Mutations in a nanobody designed against a DUF3168 domain-containing protein

Target, a DUF3168 domain-containing protein: MTIPPPVSPMLAIQGAIRSLLVADAQLQTLGVSVYDYLPENVPYPFIVIGEATEVPANAHDRHGWETVPTLHVWDQYRGFKRVLQIGGRLTALLDHQPLAVPGYDHVVTRFEFAQPLTDPEPPGDIRHLVQRYRVVTAQPV

Starting nanobody, numbered sequentially along the chain: QVQLQESGGGLVQAGGSLRLSCAASGNYLYLYRNGWYRQAPGKEREFVAAISPTGYIKYADSVKGRFTISRDNAKNTVYLQMNSLKPEDTAVYYCASRDSNYWGQGTQVTVSS

Computed backbone of the complex, before any changes:
Amino acid sequence: MTIPPPVSPMLAIQGAIRSLLVADAQLQTLGVSVYDYLPENVPYPFIVIGEATEVPANAHDRHGWETVPTLHVWDQYRGFKRVLQIGGRLTALLDHQPLAVPGYDHVVTRFEFAQPLTDPEPPGDIRHLVQRYRVVTAQPV
Amino acid sequence: QVQLQESGGGLVQAGGSLRLSCAASGNYLYLYRNGWYRQAPGKEREFVAAISPTGYIKYADSVKGRFTISRDNAKNTVYLQMNSLKPEDTAVYYCASRDSNYWGQGTQVTVSS
């Protein structure tokens, strides 16, 4: 009887989120591009899949994980309407929804936190929304 | 959990230079607004410099032309190059991230005349 070694799901979760977002027709209609780095000289709006935190959540005979990715929405628009529209779609896609995480059993994803931010760069029309989601997974035996 | 650690402070004569560093763990600094603040004894903490994720930089009027903020994304570190230091620059310098939601412990800069 052997338990596979622990392998962090962080890369798989970030890839799964990216695949989900790039495939979404509503985000495509809003003209949203998706990156895992902060791009230079690309059109707004866009999403960056940024930093994540992770802790083990092991069961007796299998490895479990709680991974909290951070999603960043960027837009150039006077006001928060468009970043909040995009953020609402992200929550609809992720909160209490299945997520196909290759190599892992997905247990649940929960919306955890959102914070709108402004960037003081003139003329003051850059908007930044930060969202966090808690993703619970288990390693297969 | 975001943690910020300043370094590079010390004692320097007026006209000299120091370079402060702020290294972070628990987040990617370049995705947030980062800045430097300072507090002299008996005074309120004041803004010194900030760099936004898009690269926009702002300085307090009292340090313009003498201080330069920069970052190294690979090292997850923000710097403050301080030139032409004056006794009035004496303070504890703090690194801040995410619109001042997270602070370092501070590093002492003392400029003797």

All structures and binding outcomes reported here were computed, and none was measured in an assay.

1. The first trial combined p.Pro53Ser and p.Tyr56Leu in CDR2, and the prediction was much weaker binding than the starting design, which served as the reference. Binder Pro53 had rested against target Trp74, and binder Tyr56 against the target loop from Pro120 to Pro122. The variant could not be placed reliably. Rings pack well against tryptophan and proline, so losing them may have mattered, but the two mutations could not be separated.

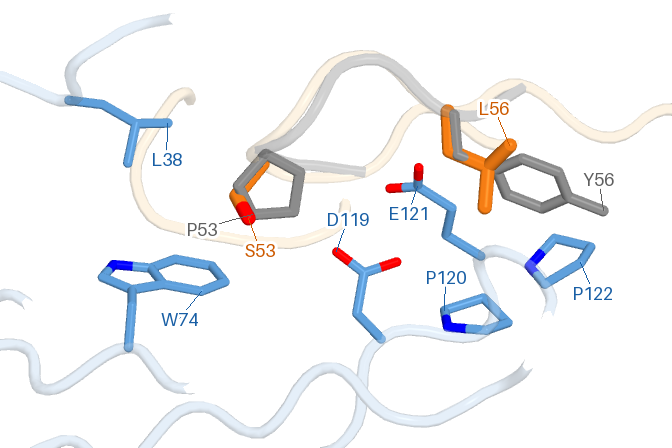
Mutations p.Pro53Ser and p.Tyr56Leu laid onto the earlier pose near target Trp74 and Pro120 to Pro122, with old side chains gray, new ones orange and target residues blue. These views use one predicted model apiece and draw its polar contacts as dashes; the description keeps to bonds found in a majority of the models.

2. The predicted consequence of p.Ala50Arg in CDR2 and p.Arg98Thr in CDR3 was stronger binding. Binder Ala50 had made no steady contact, whereas Arg50 formed a salt bridge with target Glu121. Binder position 98 exchanged a salt bridge with target Glu51 for packing against Leu117. Binder Arg33 also gained a salt bridge with target Asp119, while binder Thr54 lost its hydrogen bond to Glu121. Pairing both acids of this target loop with arginines plausibly outweighed the losses. Both mutations were carried forward in the new reference.

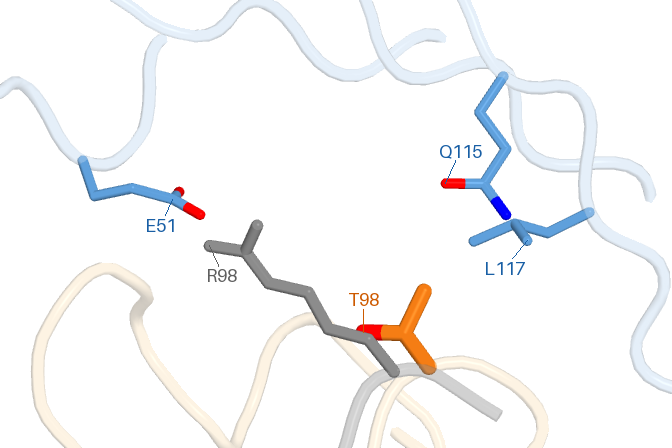
Mutation p.Arg98Thr with target Glu51, Gln115 and Leu117.

3. By the model's reckoning, the variant with p.Pro53Ala and p.Asp99Trp was a weaker binder than the reference. Binder Ala53 still touched target Trp74. In CDR3, Asp99 had only grazed target Leu117 and Thr118, and the larger Trp99 reached Phe113, Val130 and Arg132. However, binder Arg33 lost its packing and Ser52 its hydrogen bond with target Asp119, and binder Thr98 left Leu117. The new hydrophobic contact apparently did not repay the looser hold around Asp119.

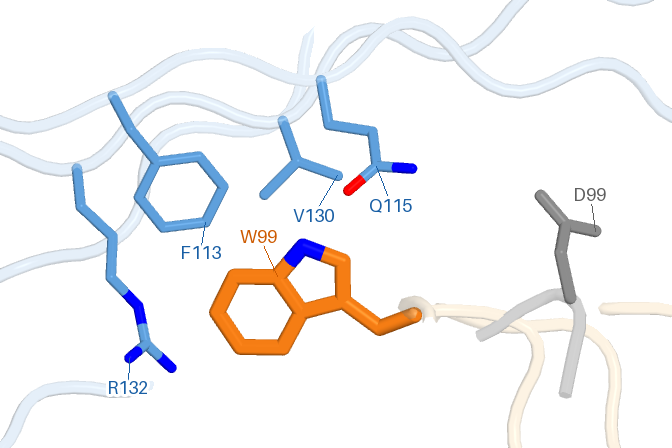
Mutation p.Asp99Trp with target Phe113, Val130 and Arg132, the old binder laid onto the new pose.

4. With p.Tyr28Trp, p.Leu31Phe and p.Tyr32His in CDR1, predicted binding became much worse. In the reference, binder Tyr28 lay against target Gly50 and Glu51, and Leu31 against target Leu38 and His72. Binder Tyr32 hydrogen-bonded to Glu51 and packed against Glu51, His72, Leu117 and His128. No dependable pose emerged for the variant. Although all three replacements were aromatic, their different shapes may have fitted this part of the target's sheet poorly.

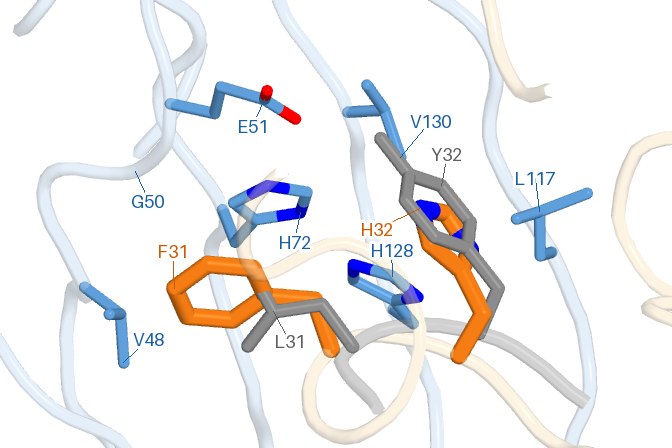
Mutations p.Leu31Phe and p.Tyr32His with target Val48, Glu51, His72 and His128.

5. For p.Leu31Tyr with p.Asp99Thr, the predicted verdict was greatly reduced binding. The variant's position on the target was uncertain. Because binder Asp99 had been peripheral, suspicion fell on Leu31, where a rigid aromatic ring might not fit beside target Leu38 and His72. This agreed with trial 4, although neither trial changed position 31 alone.

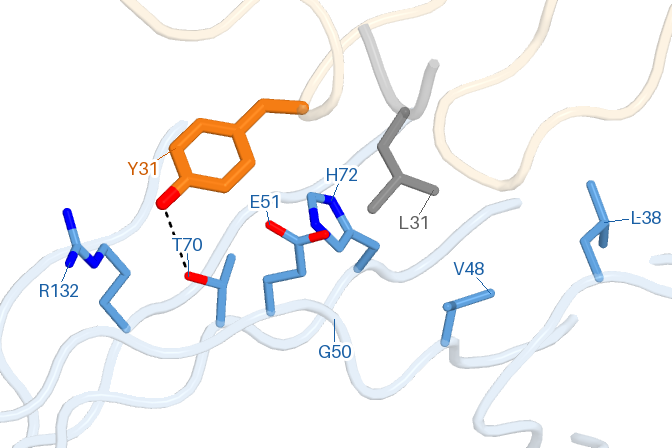
Mutation p.Leu31Tyr with target Leu38, Val48 and His72.

6. The computed consequence of p.Tyr28Pro, p.Ser52Phe and p.Thr98Asn was essentially preserved binding. Binder Pro28 kept contact with target Glu51 but not Gly50. Phe52 gave up the serine's hydrogen bond to target Asp119 and packed against Ile126, while Asn98 lost contact with Leu117. Binder Leu31 moved from target Leu38 to Val48 and Gly50, and binder Arg50 gained a salt bridge with Asp119. Binder Arg33 and Tyr56 lost packing against target Pro120 and Glu121, respectively. Gains and losses seemed to cancel, and the reference was retained.

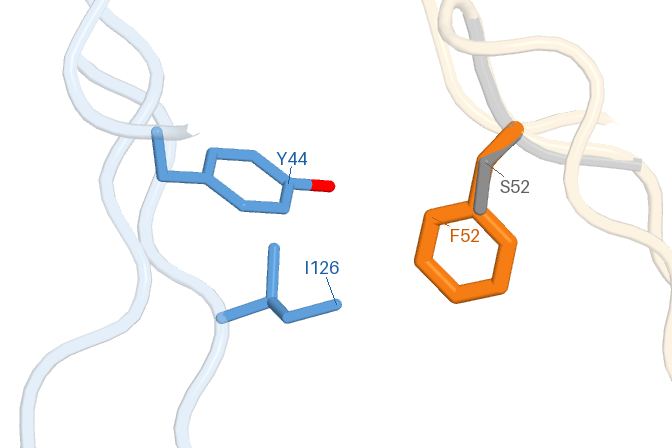
Mutation p.Ser52Phe with target Tyr44 and Ile126, the old binder laid onto the new pose.

7. The model judged the p.Asn27His and p.Tyr28Ser variant a far weaker binder than the reference. Binder His27, like the asparagine, only brushed target Glu51. Ser28 kept Glu51 and lost Gly50, just as Pro28 had without a net penalty. The contacts therefore did not explain the decline.

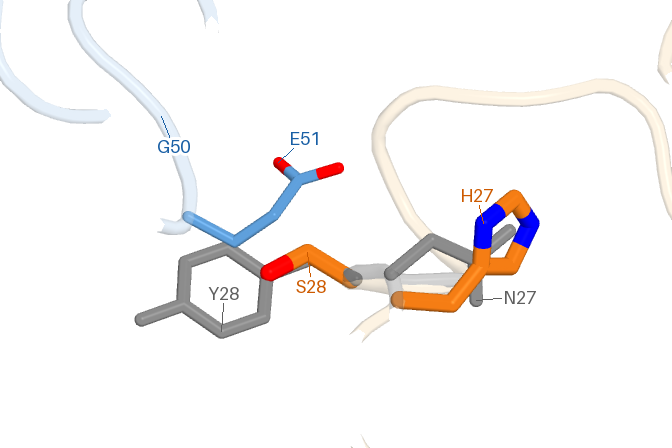
Mutations p.Asn27His and p.Tyr28Ser with target Gly50 and Glu51.

8. When p.Tyr30Trp was paired with p.Ser52Val, expected binding fell sharply. Binder Tyr30 had packed against target Leu38, and Ser52 had hydrogen-bonded to target Asp119; the variant yielded no trustworthy pose. Tryptophan may have been too bulky beside Leu38. Valine could not supply the hydrogen bond and probably lacked the reach toward Ile126 that had appeared to compensate in Phe52.

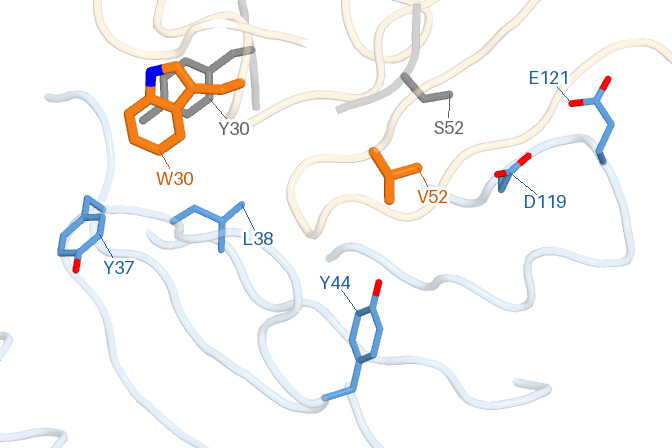
Mutations p.Tyr30Trp and p.Ser52Val with target Leu38, Tyr44 and Asp119.

9. This trial examined p.Tyr28Phe, p.Tyr32Lys and p.Tyr56Phe, and the prediction was a large loss of binding. The complex could not be modelled with confidence. The phenylalanines retained the rings that had met target Gly50 and Glu51, and Glu121 and Pro122, making binder position 32 the likeliest cause. Lysine could in principle pair with target Glu51, but it offered no flat surface for His72, Leu117 and His128.

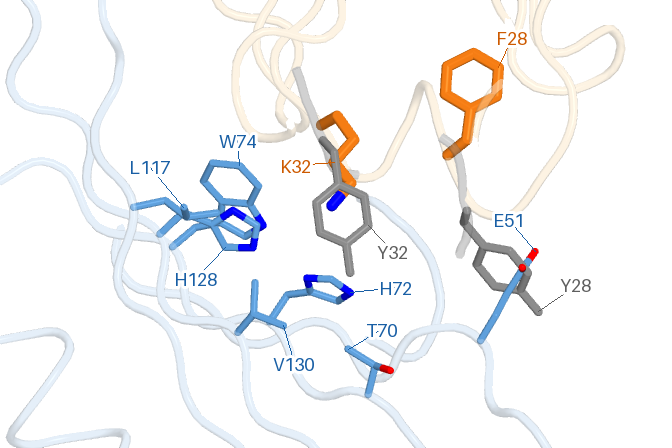
Mutations p.Tyr32Lys and p.Tyr28Phe with target Glu51, His72, Leu117 and His128.

10. Mutations p.Tyr28Arg, p.Tyr56Phe and p.Thr98Ala resulted in markedly weakened predicted binding. Binder Arg28 still packed against target Gly50 and Glu51, without forming a salt bridge, and Phe56 still met target Glu121 and Pro122. Ala98 lost target Leu117, which binder Asp99 took up. Binder Arg33 lost its salt bridge with target Asp119. Since Asn98 had also left Leu117 without a net cost, the broken salt bridge was the more plausible explanation, though it could not be traced to one mutation.

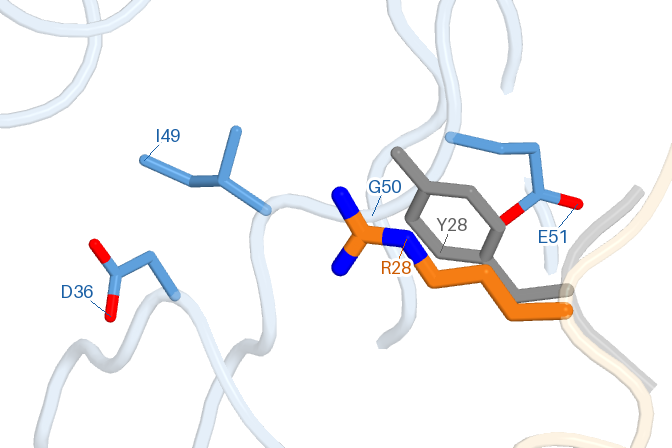
Mutation p.Tyr28Arg with target Asp36, Gly50 and Glu51.

11. According to the model, the p.Tyr28Lys and p.Ser52Ala variant bound far more weakly than the reference. It had no well-defined pose. Alanine at binder position 52 could neither hydrogen-bond to target Asp119 nor offer a large packing surface. As in trial 10, a positive charge at binder position 28, near target Glu51, brought no evident benefit.

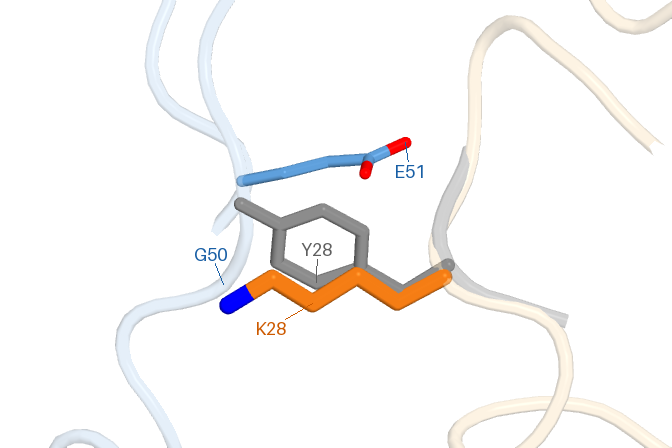
Mutation p.Tyr28Lys with target Gly50 and Glu51.

12. In the case of p.Leu31Ser, p.Arg50Asn and p.Tyr56Arg, computed binding deteriorated greatly. No reliable placement was found. The binder had surrendered the leucine against target Leu38 and His72, the arginine paired with target Glu121, and the ring against Glu121 and Pro122. Any of these could have contributed, and moving the positive charge to position 56 evidently did not compensate.

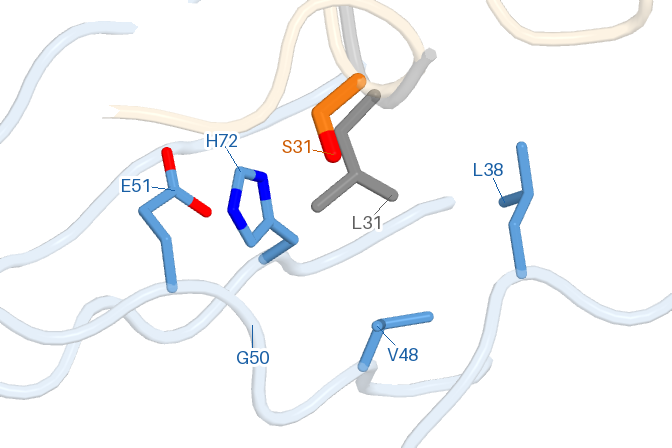
Mutation p.Leu31Ser laid onto the earlier pose with target Leu38, Val48 and His72.

13. For p.Tyr32Phe with p.Ser52Gly, the forecast was much reduced binding. The pose was unresolved. Each mutation removed a binder hydroxyl at a position that had hydrogen-bonded to a target acid, Glu51 for Tyr32 and Asp119 for Ser52. Keeping the ring at position 32 was not enough in this combination, although glycine may also have made CDR2 too flexible.

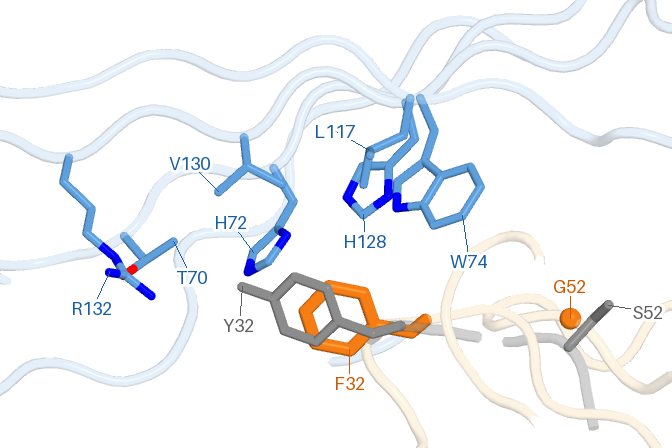
Mutations p.Tyr32Phe and p.Ser52Gly with target His72, Trp74, Leu117 and His128.

14. The modelled effect of p.Tyr28Phe and p.Tyr32Asp was severely weakened binding. The variant could not be positioned with any certainty. Aspartate removed the binder ring from target His72, Leu117 and His128 and brought a negative charge toward Glu51, probably causing repulsion. Phe28 was the milder change, but its own effect was not isolated.

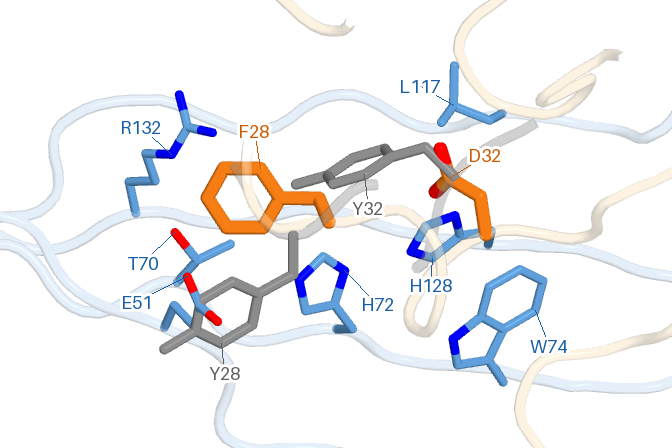
Mutations p.Tyr32Asp and p.Tyr28Phe with target Glu51, His72 and Leu117.

15. In the model's estimation, the variant with p.Tyr28Pro, p.Ser52Tyr and p.Ser100Tyr was a stronger binder than the reference. Binder Tyr52 hydrogen-bonded to target Asp119, as serine had, and also packed against Asp119 and Ile126. In CDR3, Tyr100 met target Pro120, where serine had made no steady contact, while Pro28 kept only target Glu51. The pose shifted: binder Leu31 left target Leu38 for Val48 and Gly50 and gained a backbone hydrogen bond to Trp74, and binder Arg33 lost packing against Asp119 and Pro120. Tyr52 seemed to unite the advantages of serine and phenylalanine, but credit could not be divided among the mutations. All three were carried forward.

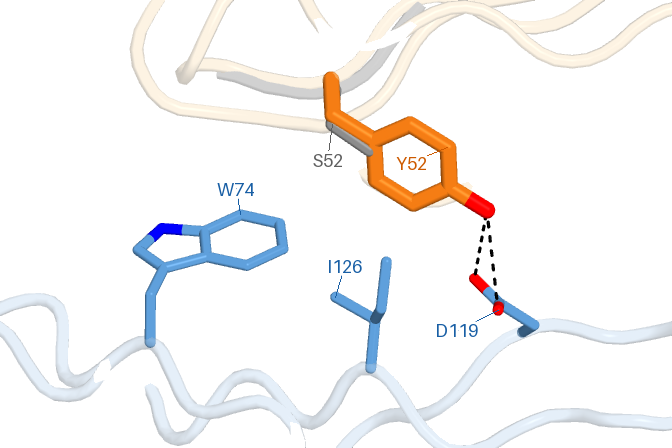
Mutation p.Ser52Tyr with target Trp74, Asp119 and Ile126, the old binder laid onto the new pose.

The best design was that of trial 15, carrying p.Tyr28Pro, p.Ala50Arg, p.Ser52Tyr, p.Arg98Thr and p.Ser100Tyr. It was predicted to bind far better than the starting design, with moderate confidence in the interface.

Final sequence: QVQLQESGGGLVQAGGSLRLSCAASGNPLYLYRNGWYRQAPGKEREFVARIYPTGYIKYADSVKGRFTISRDNAKNTVYLQMNSLKPEDTAVYYCASTDYNYWGQGTQVTVSS

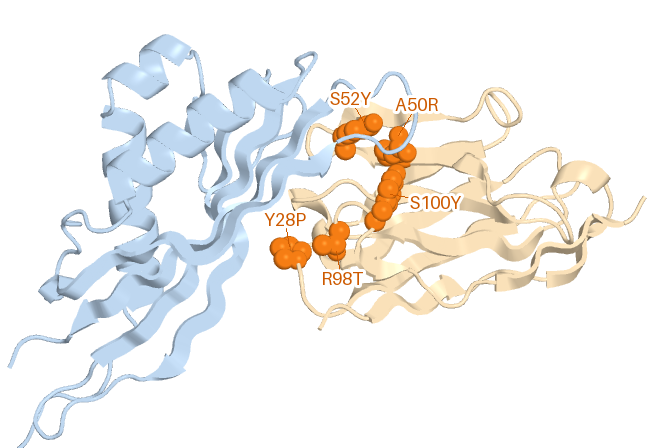
The final complex, with the target pale blue, the binder pale orange and side chains differing from the start as orange spheres.

Overall, the predictions favored a binder that engaged both the target's acidic loop and its neighboring sheet. At the loop, they favored positive charges at binder positions 33 and 50, paired with target Asp119 and Glu121, and tyrosines at 52 and 100 for Asp119, Ile126 and Pro120. Binder framework residues Tyr37 and Phe47 also met Glu121. On the sheet, they favored a ring bearing a hydroxyl at binder position 32, for target Glu51, His72 and His128, and an aliphatic side chain at 31, for Val48, Gly50 and His72. Binder Pro53 against target Trp74, Tyr30 against Leu38 and Tyr56 against Ile126 added packing, and position 28 accepted proline.

The predictions disfavored variants that replaced binder Tyr32, made position 31 aromatic or small and polar, put glycine, alanine or valine at 52, or loosened the hold on target Asp119 without compensation. Because mutations were always tested in combination, these preferences remained inferences.